The target is a hemerythrin-like domain-containing protein from the leotiomyceta fungi. Its site is a largely helical surface mixing hydrophobic and charged residues, and a 65-residue minibinder lies against it with two helices.

Target sequence: MSTSNPTPEEPAKPVEEKTETVVEELPPLSDRDFKIYNRLAEKMDYFHDHFRRSWNLLWTACTTNKRPQGMSLKQFLLEGIQFADHLTAHHGIEETYVFPVLAKKMPEFRGGRAELLRQHKQIHAGLDVFAEYLRQCRAGEVDFEMDVLKEKMEGWGEVLWKHLDEEVKTLGAENMRRYWTKEEVMRLPM

Starting binder: DHIEILIRALRIAARIRRNIRRLIRELRRSDDDDDDGDDLIAKIEAYAEELKMLLSFIRSFLRNQ

This is the structural model for those sequences.
């Protein structure tokens, strides 16, 4: 549950330069306005649910040392390869098209403040090794071992899960309203 | 610059198309009534939503020319 009320950690409004310690709470959004401002977060969370499900399927197999019931090794390898392909395409769209548009008004997407982009780089450093291993296994070049898969997931899983949550929060209604009007959000290509 | 952005979009779309075709083949081999079929359909739908999002940004990009 996101925080939308007077807690001290709430996003800042335009305030005097010297007052980094006080953040004024914005008035509560109506349900209608919340839905408008939250549209990007909801769209990204839809995709994120698929990534979470794919991760959990693979990770559960790793921690139990057992593939899902009724899933052949070939099908299991394909699940991981499809997950990597989907995440790669999703992040490619974000980096090339979505984030540059957001950067026009949102500092969170600019330069050294672009934490979500740094997270993408960390994720893909691990994802590419993970995907290459699975492709090699599928091609018969390397024998599949569940312990090796687990190792290849451990290096980037924490960053992935953190990223999935932080992106939705950054695109959430309370943050979007700080930078965009309702009309501007409705006109964003999505 | 503009050409590179559009070429990158074509590469992403091609990757999406290949994955959708693979998922359709998997769907045809699955039992129509089991959860595997529903999961495959959901994955195809997610790829379709990715493509729709990509095309929306391309349309906006072209209109701003």
């Amino acid at each position: 549950m996101s925080t939308s009320n007077p807690t001290p950690e709430e996003p800042a409004k335009p305030v005097e330069e010297k007052t980094e310690t006080v953040v004024e709470e914005l008035p509560p959004l109506s349900d209608r306005d919340f839905k408008i401002y939250n549209r990007l977060a909801e769209k990204m969370d839809y995709f994120h649910d698929h990534f979470r499900r794919s991760w959990n399927l693979l990770w559960t197999a790793c921690t139990t040392n057992k593939r899902p019931q009724g899933m052949s090794l070939k099908q299991f390898l394909l699940e991981g390869i499809q997950f990597a392909d989907h995440l790669t395409a999703h992040h490619g769209i974000e980096e090339t098209y979505v984030f540059p548009v957001l950067a026009k008004k949102m500092p969170e997407f600019r330069g050294g403040r672009a934490e979500l982009l740094r997270q993408h780089k960390q994720i893909h450093a691990g994802l590419d090794v993970f995907a290459e291993y699975l492709r090699q296994c599928r091609a018969g070049e390397v024998d599949f071992e569940m312990d090796v898969l687990k190792e290849k997931m451990e290096g980037w899983g924490e960053v992935l899960w953190k990223h999935l949550d932080e992106e939705v929060k950054t695109l959430g209604a309370e943050n979007m309203r700080r930078y965009w009007t309702k009309e501007e959000v409705m006109r964003l290509p999505m | 610059d503009h050409i590179e952005i559009l070429i990158r979009a074509l590469r992403i779309a091609a990757r999406i198309r290949r994955n959708i075709r693979r998922l359709i083949r998997e769907l045809r081999r699955s039992d129509d009534d089991d959860d595997d079929g529903d999961d495959l359909i959901a994955k195809i739908e997610a790829y379709a939503e990715e493509l729709k999002m990509l095309l929306s940004f391309i349309r906006s990009f072209l209109r701003n020319q």

Every structure and effect described here comes from computer prediction, not measurement. Each candidate mutates the baseline, the best binder so far.

## Candidate 1

Does the A46I variant lose affinity for the target? Yes, it is predicted to. In helix 2, Ala46 sits against target Tyr46 and His50. Isoleucine also reaches target Phe47, but the backbone hydrogen bond to Tyr46 disappears, as does one from binder Tyr47 to target His86. The larger side chain may crowd this spot.

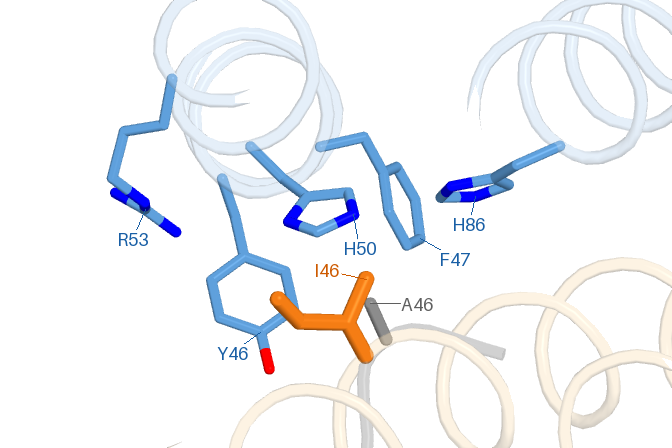
A46I near target Tyr46, Phe47 and His50, with the old side chain gray, the new one orange and target residues blue. Only one of the repeated predictions is pictured each time, with dashes for its possible hydrogen bonds; only those that persist from model to model count as bonds in the text.

## Candidate 2

Are I5M, R15Q, E49D and E50R together affinity-enhancing, reducing or neutral? Strongly reducing, by prediction, with no reliable binding arrangement found. Originally, Ile5 meets target Tyr97, Arg15 pairs with target Asp85, Glu49 pairs with target Lys43, and Glu50 hydrogen-bonds to target His86 and His90. Reversing the charge beside those histidines is a plausible but unisolated cause.

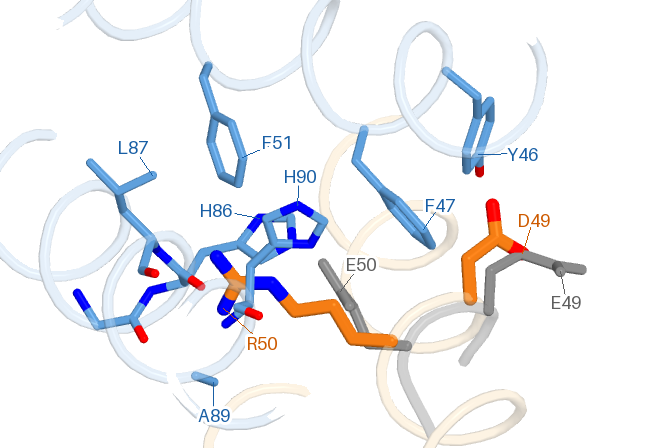
E50R and E49D laid onto the earlier pose, near target Phe47, His86 and His90.

## Candidate 3

Is binding impaired by M53F? Not at all; predicted binding improves. Met53, in helix 2, touches target Met44, Phe47 and Met190. Phenylalanine keeps these and adds Leu40, Lys43, Ile93 and Val98, suggesting that its ring fills a hydrophobic pocket more completely. This becomes the baseline.

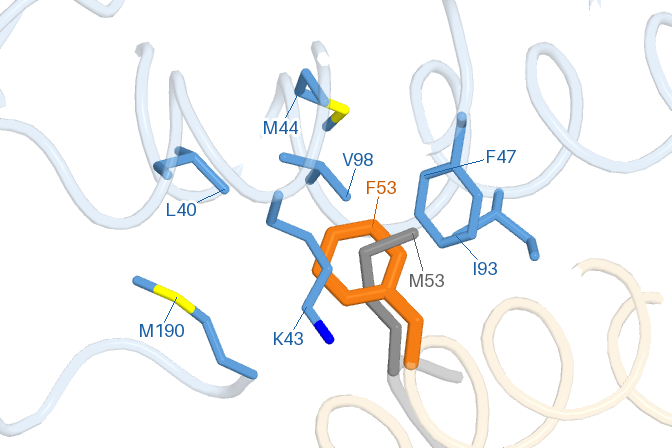
M53F among target Leu40, Met44, Phe47, Ile93, Val98 and Met190.

## Candidate 4

Does E26Y cost affinity? Yes, modelled affinity falls. Glu26, in helix 1, rests on target Leu78, whereas tyrosine finds no lasting partner. The binder shifts, and its Ile5 and Ala9 lose their backbone hydrogen bonds to target Tyr97. The baseline stands.

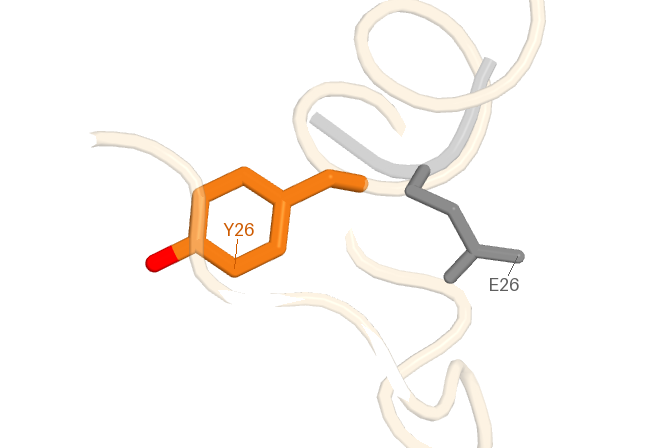
E26Y, with the old binder laid onto the new pose.

## Candidate 5

How would you categorise I12L, A42L, A46G and E49R together? As sharply affinity-reducing in the prediction, which finds no convincing pose. In the baseline, Ile12 nestles against target Ala89, Gly92 and Ile93, while Ala42 and Ala46 face target Tyr46 and His50. Arg49 could repel target Lys43, and glycine could loosen the helix, but neither is tested alone.

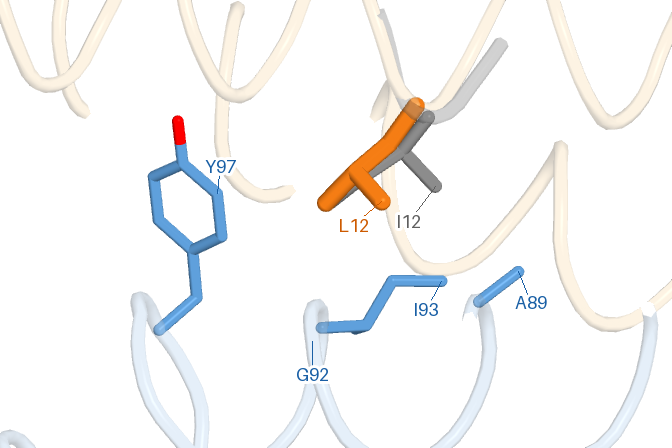
I12L beside target Ala89, Gly92, Ile93 and Tyr97.

## Candidate 6

Is binding impaired by H2Y, L40Y, Y47L and S56N? No, it is predicted to be preserved. Tyr2 stays off the target, and Tyr40 only grazes target Gln75. Leu47 still touches target His86, and Asn56 keeps serine's hydrogen bond to the backbone of target Met190. None is carried forward.

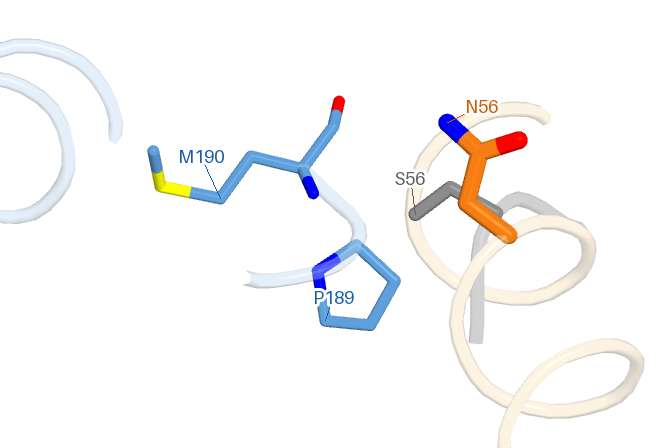
S56N beside target Pro189 and Met190.

## Candidate 7

Does Y47L alone lose affinity? No, computed affinity holds. Leucine gives up tyrosine's hydrogen bonds to the target backbone at Gln82 and His86 but still leans on His86. Binder Asn19 now bonds to that Gln82 backbone instead of Asp85, perhaps compensating. The baseline keeps tyrosine.

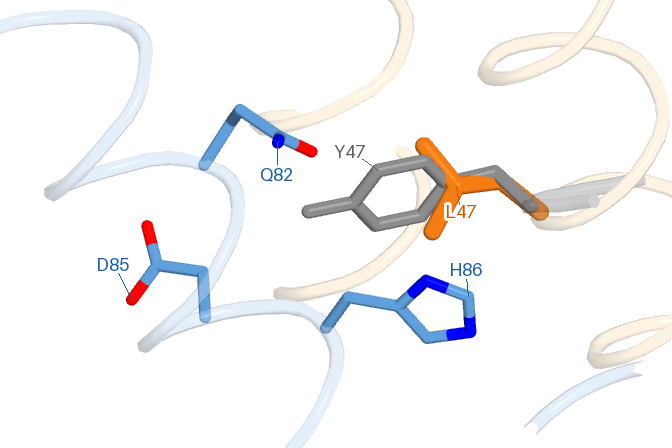
Y47L near target Gln82, Asp85 and His86.

## Candidate 8

Which category fits R15K, N19D, E49D and I58M together? Affinity-reducing, by a large predicted margin. Lys15 loses arginine's salt bridge to target Asp85, and Asp19 replaces a hydrogen bond to that residue with a like charge. The shorter Asp49 no longer pairs with target Lys43, while Met58 still meets target Tyr97. Poorer charge matching probably contributes, though no single mutation can be blamed.

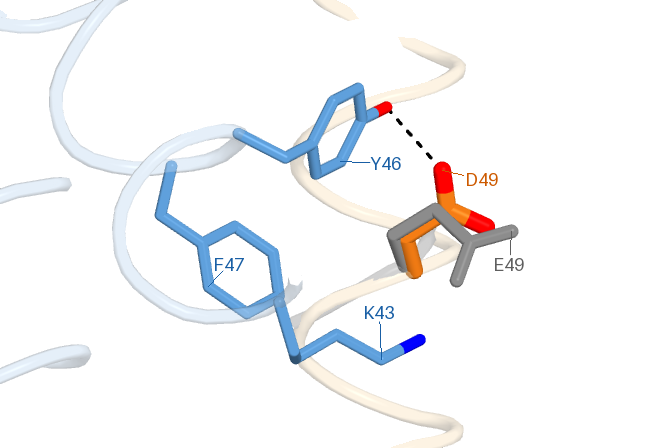
E49D near target Lys43, Tyr46 and Phe47.

## Candidate 9

Do A9L, E26K, K43Q and F53I impair binding? Yes, according to the prediction. Leu9 touches target Thr96 and Tyr97 but loses alanine's backbone hydrogen bond, and Lys26 stays on target Leu78. Gln43 trades a salt bridge with target Glu79 for a hydrogen bond. Ile53 loses target Leu40, Met44, Ile93 and Val98, so an underfilled pocket may be part of the cost.

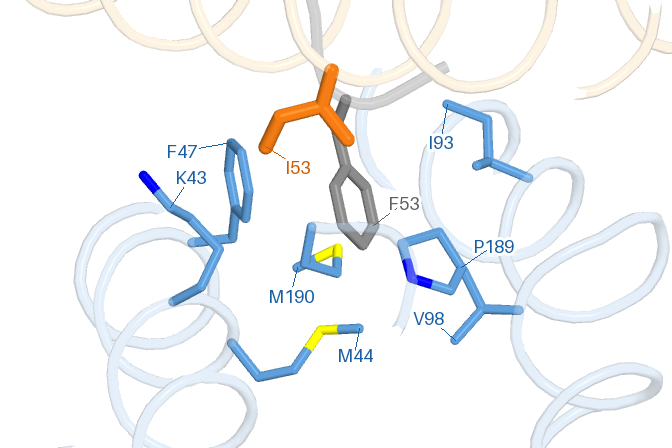
F53I near target Met44, Phe47, Ile93, Val98 and Met190.

## Candidate 10

Does the variant with S30V, D36L, Y47L and F57W lose affinity? No, it gains predicted affinity. Trp57 keeps phenylalanine's contacts with target Tyr97, Val98, Val101 and Pro189, and adds a hydrogen bond to the Pro189 backbone, which its ring NH makes possible. Val30, in the loop, and Leu36 newly brush the target around Gln75, while Leu47 stays on His86.

Since Y47L alone changes little, tryptophan is a plausible contributor, but it is not isolated. All four mutations enter the baseline.

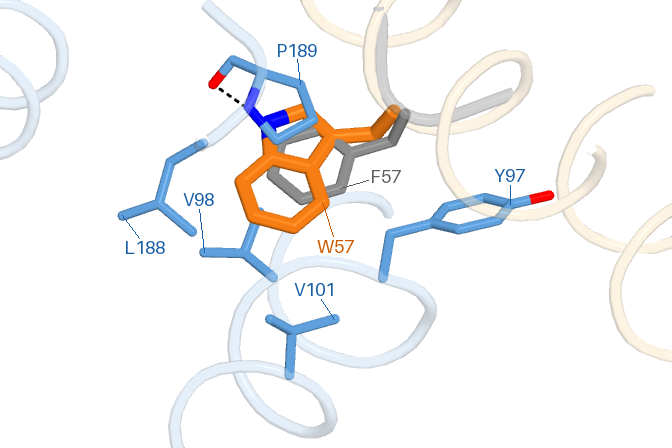
F57W among target Tyr97, Val98, Val101 and Pro189.

## Candidate 11

Where would you place K43R: enhancing, reducing or neutral? Neutral for modelled affinity. Arginine keeps the salt bridge to target Glu79 and adds a hydrogen bond to Ser54, but leaves Gln82 and approaches the target's positive Arg53. These effects may cancel, and lysine stays.

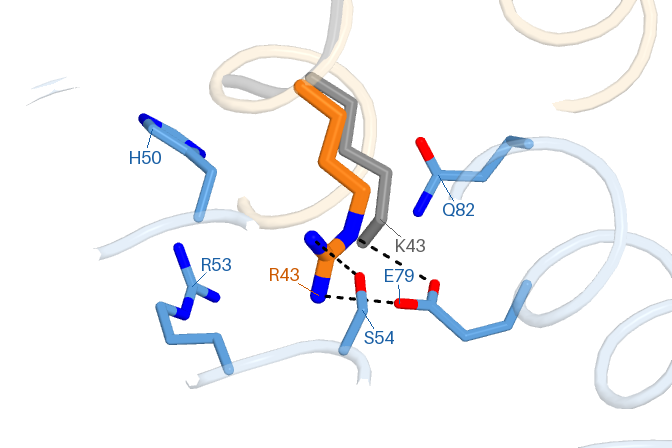
K43R near target Arg53, Ser54, Glu79 and Gln82.

## Candidate 12

Is binding impaired by R15S? No, it is expected to hold. Serine gives up the salt bridge to target Asp85 and the packing on Thr88 and Ala89. Removing a positive charge near target Arg135 may offset that loss. The baseline is unchanged.

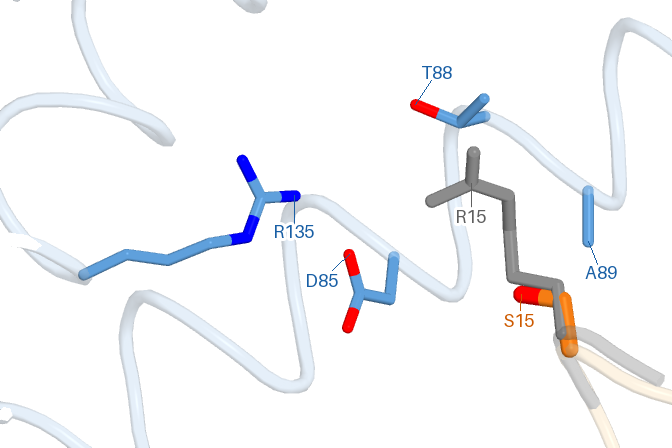
R15S near target Asp85, Thr88, Ala89 and Arg135.

## Candidate 13

Does the A46V variant lose affinity? No, predicted affinity is preserved. Valine keeps alanine's contacts with target Tyr46 and His50 and adds Phe47 and His86, without benefit. Together with A46I, this suggests room for valine but little more. Alanine remains.

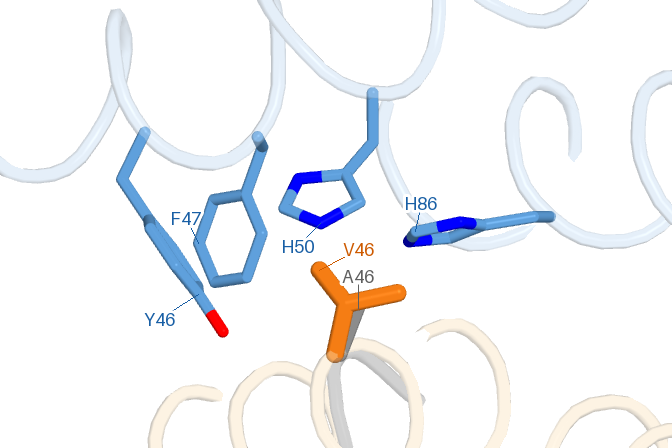
A46V among target Tyr46, Phe47, His50 and His86.

## Candidate 14

How do R15S, I16L, L23Q and S56N classify together? As affinity-neutral in the model. Ser15 again loses the salt bridge, while Leu16 keeps isoleucine's contact with target Ala89. Gln23 retains target Gln82 but leaves Leu78, and Asn56 settles against target Met190. These positions seem tolerant, and the baseline stands.

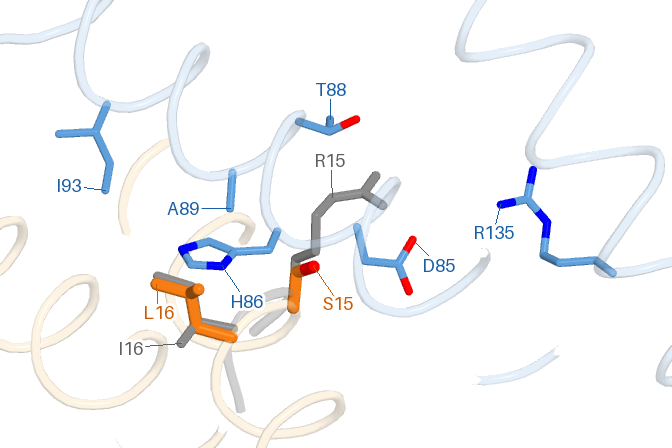
R15S and I16L near target Asp85, Thr88 and Ala89.

## Candidate 15

Is binding impaired by R15S, N19Q, S56N and S60H? No, the prediction is about the same. Ser15 loses steady contact, but the longer Gln19 hydrogen-bonds to target Gln82 and the backbone of Asp85 and His86, possibly compensating. Asn56 and His60 stay by target Pro189, much as the serines do. None is kept.

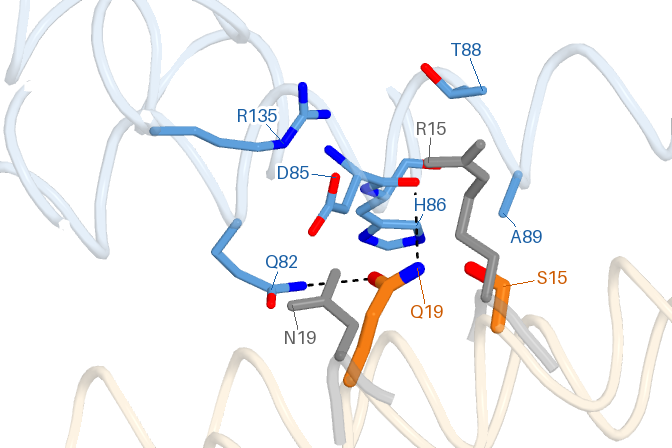
N19Q and R15S near target Gln82, Asp85 and His86.

## What the predictions favor

The best design is candidate 10, carrying S30V, D36L, Y47L, M53F and F57W, with better predicted binding than the start.

Final binder: DHIEILIRALRIAARIRRNIRRLIRELRRVDDDDDLGDDLIAKIEALAEELKFLLSWIRSFLRNQ

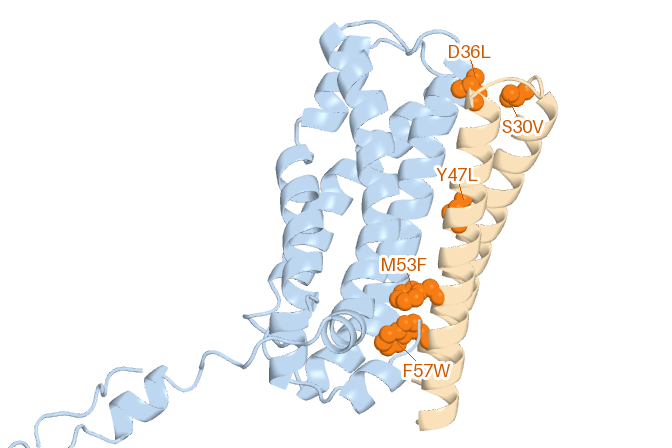
The final complex, with the target pale blue, the binder pale orange and mutated side chains as orange spheres.

The predictions favor large aromatics on helix 2. The clearest case is Phe53, in the target pocket lined by Met44, Phe47 and Ile93. Trp57 against target Pro189 has support only as part of a group. Binder Ile5, Leu54 and Ile58 add hydrophobic cover around target Tyr97, and Ile12 rests by target Gly92.

Around this core, the favored design matches charges, with a positive residue at 43 for target Glu79 and Glu49 for target Lys43. It also keeps Glu50 bonded to target His86 and His90. Position 46 suits alanine or valine, while 15, 47 and 56 tolerate some change.

The predictions argue against isoleucine at 46 and tyrosine at 26. Less certainly, because these are tested only in combinations, they discourage shrinking Phe53, altering the two helix 2 glutamates at 49 and 50, or placing an acid beside target Asp85.